The binder covered a largely nonpolar surface of a bacterial SnoaL-like domain-containing protein: one face of an alanine-rich helix, together with neighboring strands and loops that carry leucine, proline and phenylalanine side chains.

Target sequence: MSDPVDRYLAAWNETDPARRRDLVAETFAPDCRYVDPLIDATGRDALDAAIAGAQRQIGALFPGSPLRPLGTPETHHDVVRFRWAITPDGTEPAVIGSDVLTLDDRGLITSVIGFFDRFPAAAG

Starting nanobody (VHH) sequence: EVQLVESGGGLVQPGGSLRLSCAASGFDIIYASMSWVRQAPGKGLEWIGRITPLGLTDYNPSLKSLVTISRDNSKNTLYLQMNSLRAEDTATYYCAREIEFYDPTPDIWGQGTTVTVSS

Residues are numbered sequentially along each chain, rather than by an antibody scheme. All structures and effects on binding came from computation, with nothing measured in the laboratory. Each step was made on the template, the best design up to that point, and compared with it.

## Step 1: Tyr31 and Leu54

The binder received phenylalanine in place of Tyr31 in CDR1 and asparagine in place of Leu54 in CDR2. Tyr31 had rested against target Pro37, Leu38, Phe116 and Phe119. Leu54 had touched target Gln57, Leu61, Phe119 and Pro120, with a backbone hydrogen bond to Gln57.

The pair was predicted to be strongly deleterious. The variant could not be placed reliably on the target, and this step alone could not separate the two substitutions.

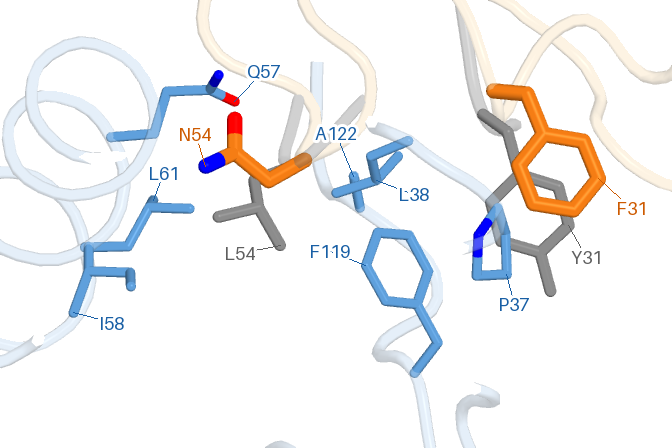
Phenylalanine in place of Tyr31 and asparagine in place of Leu54, laid onto the template's pose, with old side chains gray, new ones orange and target residues, including Leu38, Gln57 and Phe119, blue. Throughout, dashed lines are the polar contacts of just the one model drawn; the discussion ignores those that don't recur across predictions.

## Step 2: Tyr31

Phenylalanine in place of Tyr31 was tried alone, removing the hydroxyl from the ring that met target Pro37, Leu38, Phe116 and Phe119.

This was predicted to be neutral, and the template kept tyrosine. The ring retained its contacts, and binder Asn73 gained a hydrogen bond to the backbone of target Ala121. The hydroxyl seemed dispensable, pointing to the polar Asn54 as the likelier problem in step 1.

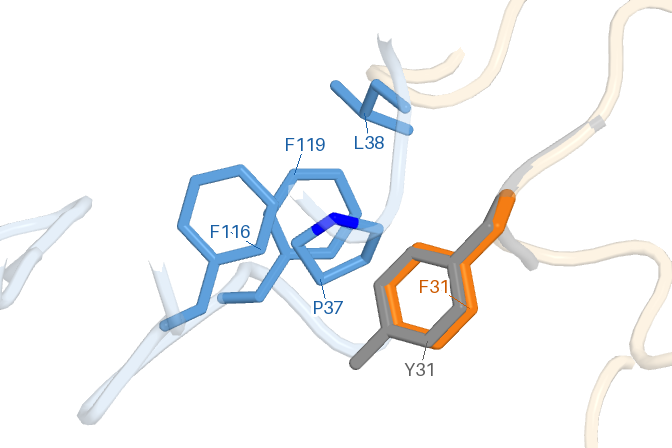
Phenylalanine in place of Tyr31, beside target Pro37, Leu38, Phe116 and Phe119.

## Step 3: Pro53

Isoleucine in place of Pro53 changed a CDR2 residue that lay against target Leu38 and Phe119.

The substitution was predicted to destabilize the complex greatly, and no dependable pose emerged. Since isoleucine is also nonpolar, proline's compact shape or its restraint on the backbone probably mattered.

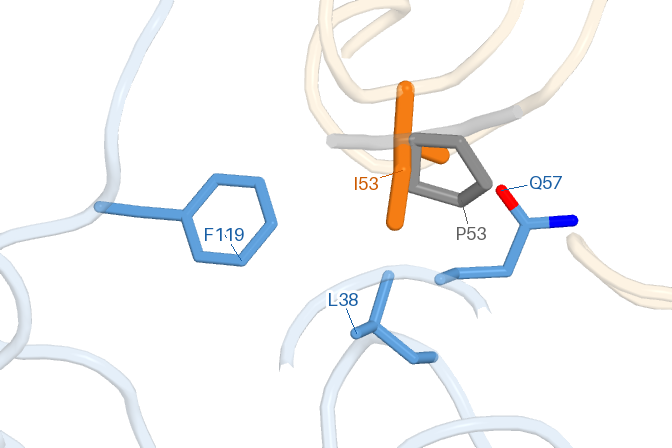
Isoleucine in place of Pro53, near target Leu38, Gln57 and Phe119.

## Step 4: Phe101

In CDR3, serine in place of Phe101 removed a ring seated among target Leu38, Ile39, Gly53, Ala54 and Gln57.

A deleterious effect was predicted. Serine only grazed target Leu38 and Gln57, while binder Tyr31 lost contact with target Phe119 and binder Leu54 lost its backbone hydrogen bond. By filling this nonpolar hollow, the ring may also have steadied the other loops.

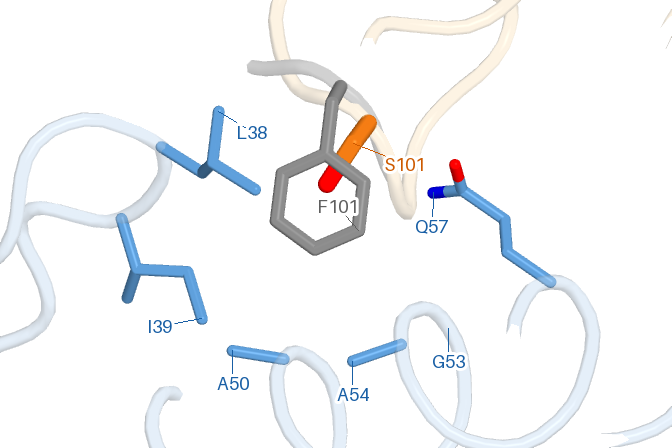
Serine in place of Phe101, among target Leu38, Ile39, Gly53, Ala54 and Gln57.

## Step 5: Thr52

This step put lysine in place of Thr52, a CDR2 residue that touched and hydrogen-bonded to target Gln57.

It was predicted to destabilize the complex, and the binder's placement became uncertain. Lysine may have forfeited the hydrogen bond while bringing a positive charge near target Arg56.

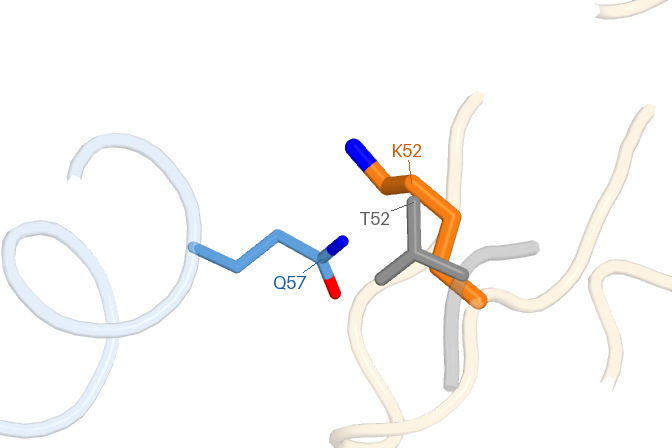
Lysine in place of Thr52, beside target Gln57.

## Step 6: Tyr31 and Leu54

Isoleucine in place of Tyr31 came with glycine in place of Leu54. Both old side chains had touched target Phe119, with the tyrosine also reaching Pro37 and Leu38, and the leucine Gln57 and Leu61.

Together they were predicted to be highly deleterious, leaving no trustworthy pose. Losing the flat ring, losing the leucine side chain or loosening CDR2 could each have contributed.

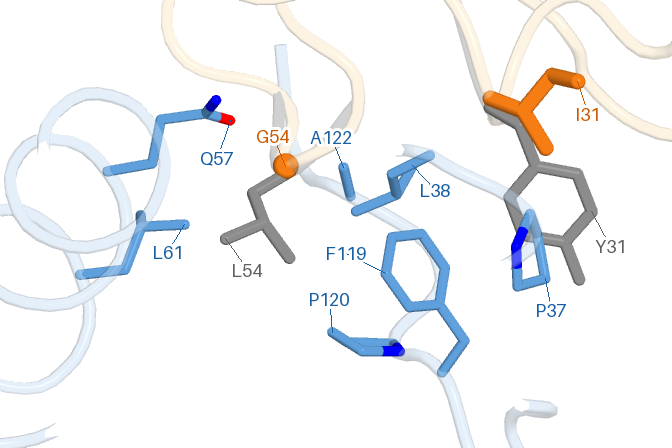
Isoleucine in place of Tyr31 and glycine in place of Leu54, laid onto the template's pose near target Leu38, Gln57 and Phe119.

## Step 7: Pro53 and Tyr102

The binder took tryptophan in place of both Pro53, which touched target Leu38 and Phe119, and CDR3's Tyr102, which covered target Ala49 and Ala50.

Severe destabilization was predicted, without a reliable structure. Given step 3, replacing the proline was a plausible cause, and the effect of Trp102 remained unknown.

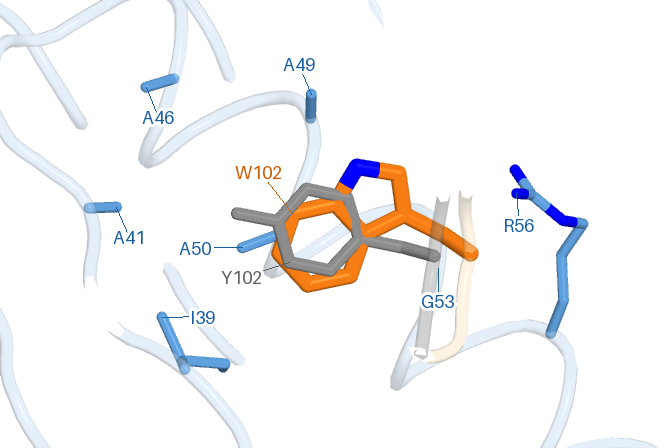
Tryptophan in place of Tyr102, near target Ala49, Ala50 and Gly53.

## Step 8: Tyr31 and Leu56

Phenylalanine in place of Tyr31, over target Leu38 and Phe119, was paired with isoleucine in place of Leu56. That CDR2 leucine had lain along target Gln57, Ala60 and Leu61.

The combination was predicted to be neutral and was not kept. Phe31 preserved the ring's contacts, but Ile56 reached only target Gln57. Binder Leu54 lost its backbone hydrogen bond, and binder Tyr102 gained contact with target Gly53. The exact fit at position 56 apparently had some leeway.

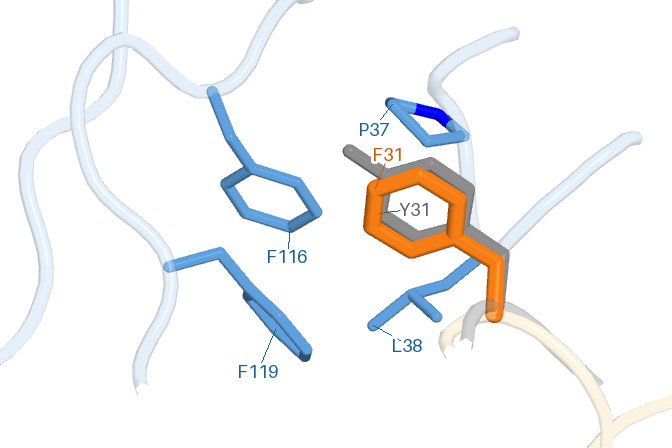
Phenylalanine in place of Tyr31, with target Pro37, Leu38, Phe116 and Phe119.

## Step 9: Glu100 and Tyr102

CDR3 received arginine in place of Glu100 and lysine in place of Tyr102. The glutamate had merely brushed target Leu38 and Asp40, while the tyrosine covered target Ala49 and Ala50.

This was predicted to be strongly deleterious, and the pose was unresolved. Lysine may have been a poor cover for the alanines, or the shift toward positive charge may have disturbed the loop.

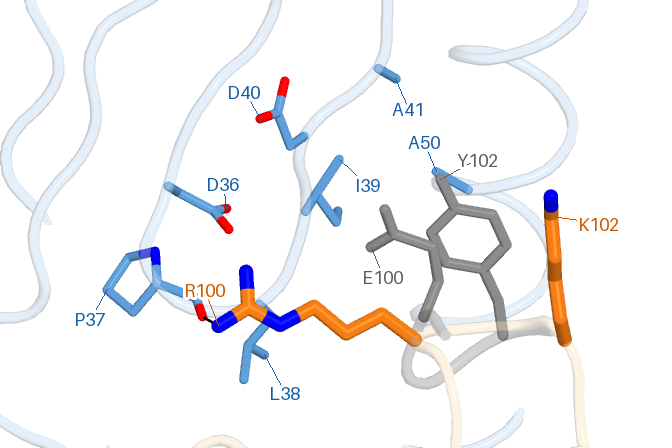
Arginine in place of Glu100 and lysine in place of Tyr102, near target Leu38, Asp40 and Ala50.

## Step 10: Leu56 and Phe101

Aspartate in place of Leu56 altered the contact with target Gln57, Ala60 and Leu61. Tryptophan in place of Phe101 enlarged the ring between target Leu38, Ile39 and the helix.

The pair was predicted to destabilize the complex sharply, with no credible placement. A charge against nonpolar surface and crowding in the hollow were both possible reasons.

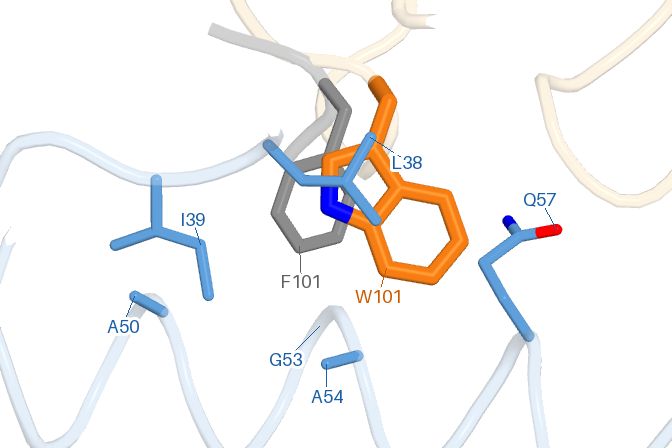
Tryptophan in place of Phe101, among target Leu38, Ile39, Ala54 and Gln57.

## Step 11: Leu54

Phenylalanine in place of Leu54 enlarged the side chain that met target Gln57, Leu61, Phe119 and Pro120.

The substitution was predicted to be beneficial, and this variant became the template. Phe54 kept those neighbors and also reached target Leu38 and Ile58, although the backbone hydrogen bond to Gln57 disappeared. Fuller nonpolar packing probably outweighed that loss.

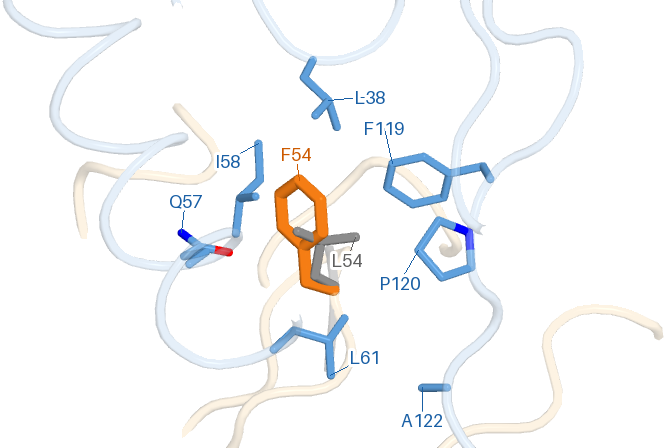
Phenylalanine in place of Leu54, among target Leu38, Gln57, Ile58, Leu61 and Phe119.

## Step 12: Phe101

Tyrosine in place of Phe101 added a hydroxyl to the ring touching target Leu38, Ile39, Gly53, Ala54 and Gln57.

The predicted effect was deleterious. Tyrosine formed a hydrogen bond to the backbone of target Ala54 but lost contact with Gly53. The new bond may not have repaid the cost of burying a polar group and shifting the ring.

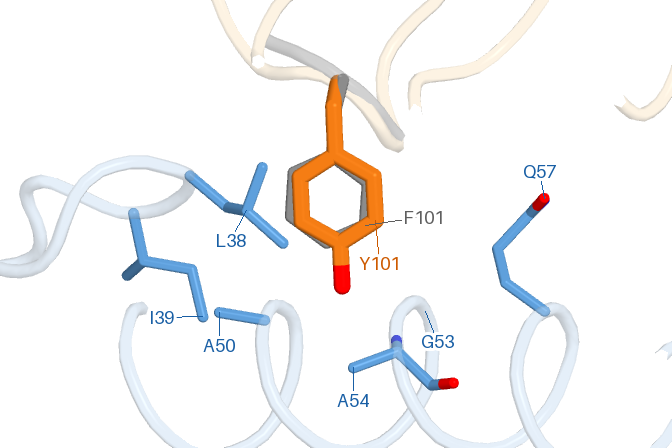
Tyrosine in place of Phe101, beside target Leu38, Ile39, Gly53 and Ala54.

## Step 13: Leu56 and Tyr102

Proline in place of Leu56 accompanied phenylalanine in place of Tyr102. In this template, the leucine touched target Gln57 and the tyrosine touched target Ala50 and Gly53.

These substitutions were predicted to destabilize the complex. Phe102 held the same contacts, whereas Pro56 left target Gln57 and only skimmed Leu61. That made proline the likelier cause, though neither substitution was tested alone.

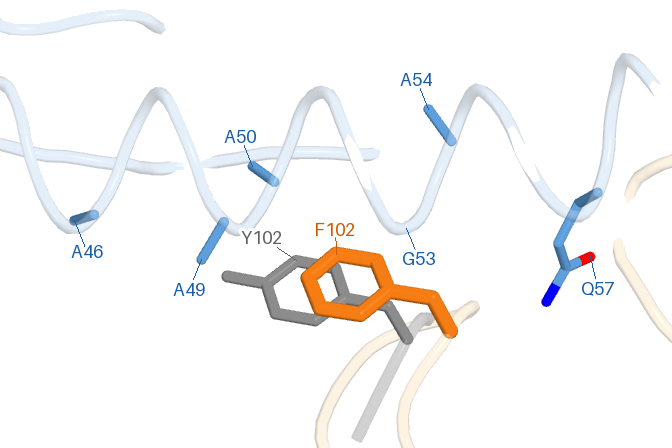
Phenylalanine in place of Tyr102, near target Ala49, Ala50 and Gly53.

## Step 14: Tyr31 and Pro53

This step combined leucine in place of Tyr31 with tyrosine in place of Pro53. Both old residues had contacted target Leu38 and Phe119, and Tyr31 also met target Pro37 and Phe116.

A large destabilization was predicted, and no convincing pose was found. This matched the other replacements of Pro53, although losing the ring at position 31 could also have hurt.

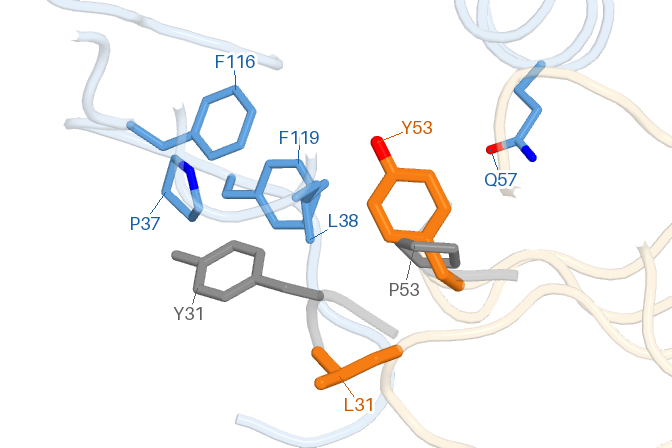
Leucine in place of Tyr31 and tyrosine in place of Pro53, near target Pro37, Leu38 and Phe119.

## Step 15: Glu100 and Phe101

CDR3 took phenylalanine in place of Glu100, which had no persistent target contact, and threonine in place of Phe101, which sat among target Leu38, Ile39, Gly53, Ala54 and Gln57.

The pair was predicted to be neutral, so the template stood. Phe100 took over the old ring's contacts, leaving Thr101 lightly touching the helix. Binder Tyr102 traded target Ala50 for Ala52 and Arg56, and its backbone hydrogen-bonded to that of target Ala49. The hollow seemed to need a phenyl ring, which either position could supply.

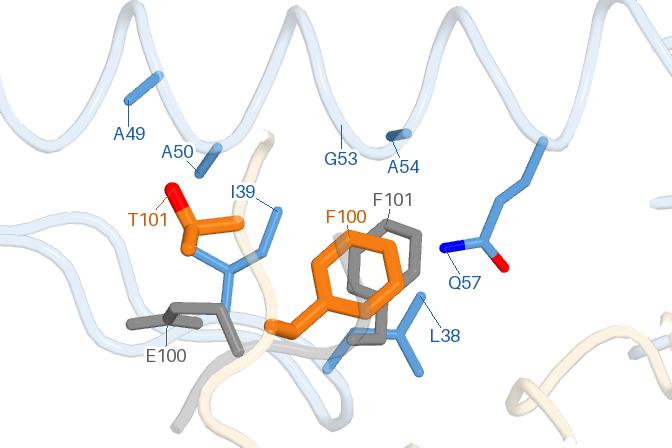
Phenylalanine in place of Glu100 and threonine in place of Phe101, with the old binder laid onto the new pose near target Leu38, Ile39 and Ala54.

## Step 16: Phe101

Glutamine in place of Phe101 exchanged the ring touching target Leu38, Ile39, Gly53, Ala54 and Gln57 for an amide.

It was predicted to be highly deleterious. Glutamine hydrogen-bonded to target Gln57 but retained none of the packing. As in step 12, a hydrogen bond appeared to be poor compensation for a nonpolar fit.

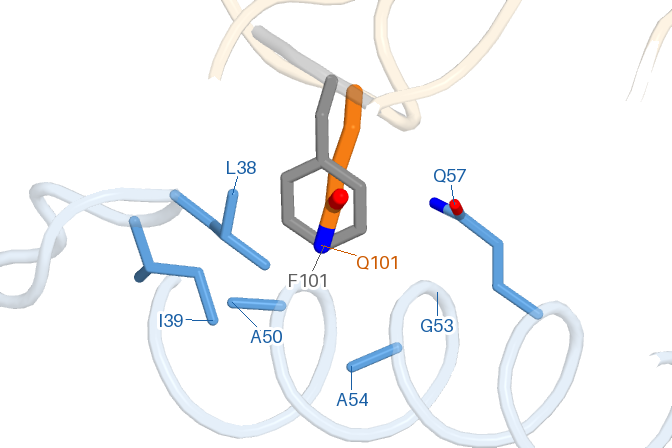
Glutamine in place of Phe101, among target Leu38, Ile39, Ala54 and Gln57.

## Step 17: Thr52 and Glu98

Glutamate in place of Thr52 came with glycine in place of Glu98. The threonine had touched and hydrogen-bonded to target Gln57, while Glu98, in CDR3, had no lasting target contact.

The pair was predicted to stabilize the complex greatly, and both substitutions entered the template. Glu52 still touched target Gln57 and formed a salt bridge with target Arg56, which now also lay near the like-charged binder Arg50. Binder Phe101 gained packing against target Ala50 and lost it against Gln57.

The salt bridge was a plausible explanation, consistent with the predicted penalty for lysine in step 5. However, Gly98, though still without steady target contact, may have helped by reshaping CDR3.

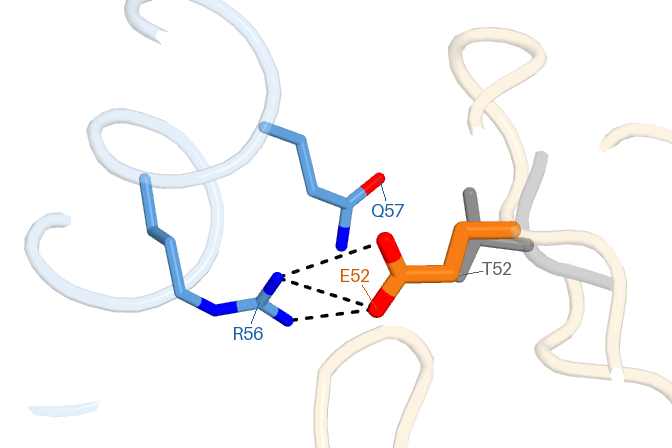
Glutamate in place of Thr52, beside target Arg56 and Gln57.

## Step 18: Glu52 and Phe54

Threonine in place of Glu52 and leucine in place of Phe54 restored the starting CDR2 while retaining Gly98. The glutamate had paired with target Arg56, and the phenylalanine had touched target Leu38, Gln57, Ile58, Phe119 and Pro120.

The reversal was predicted to be deleterious and was not kept. Thr52 regained its hydrogen bond to target Gln57, but the salt bridge was gone and Leu54 did not reach target Leu38. This supported the value of Glu52 and Phe54 together without separating their contributions.

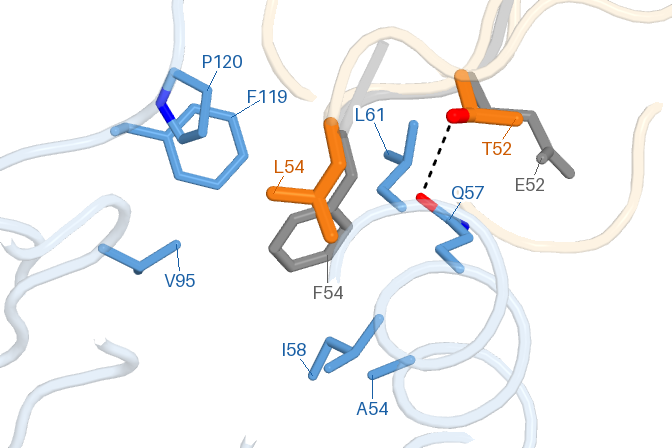
Threonine in place of Glu52 and leucine in place of Phe54, near target Gln57, Ile58, Phe119 and Pro120.

## The final design and what the predictions favored

The best design came from step 17. It carried glutamate in place of Thr52, phenylalanine in place of Leu54 and glycine in place of Glu98. Its interface was modelled with confidence, and the substitutions together were predicted to be strongly beneficial relative to the start.

Final sequence: EVQLVESGGGLVQPGGSLRLSCAASGFDIIYASMSWVRQAPGKGLEWIGRIEPFGLTDYNPSLKSLVTISRDNSKNTLYLQMNSLRAEDTATYYCARGIEFYDPTPDIWGQGTTVTVSS

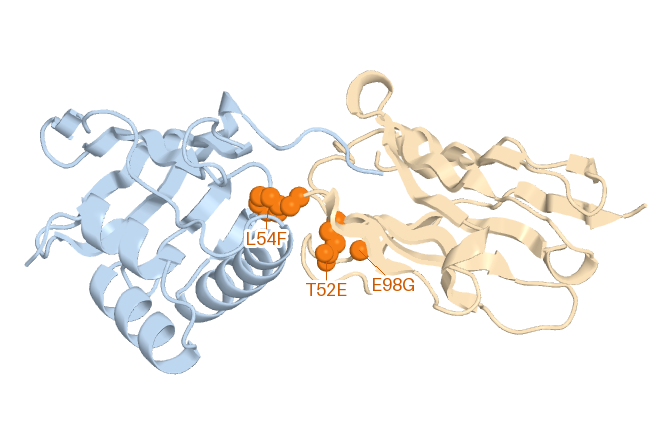
The whole final complex, with the target pale blue, the binder pale orange and side chains that differ from the start as orange spheres.

The predictions favored a nonpolar, largely aromatic cover for target Leu38 and Phe119: tyrosine or phenylalanine at binder position 31, proline at 53 and phenylalanine at 54. They also favored a phenyl ring between target Leu38, Ile39 and the helix, supplied from binder position 101 or, with the loop shifted, 100. Along the helix, leucine or isoleucine suited binder position 56, and tyrosine remained at 102, though neither position was varied alone. Glutamate at binder position 52, facing target Arg56, was favored in combination with glycine at 98.

The predictions argued against replacing binder Pro53, placing lysine at 52, or exchanging the phenyl ring in the hollow for a more polar group, even one that gained a hydrogen bond. Asparagine or glycine at 54, aspartate or proline at 56, tryptophan at 101 and added positive charge in CDR3 were also disfavored, on the weaker evidence of paired substitutions.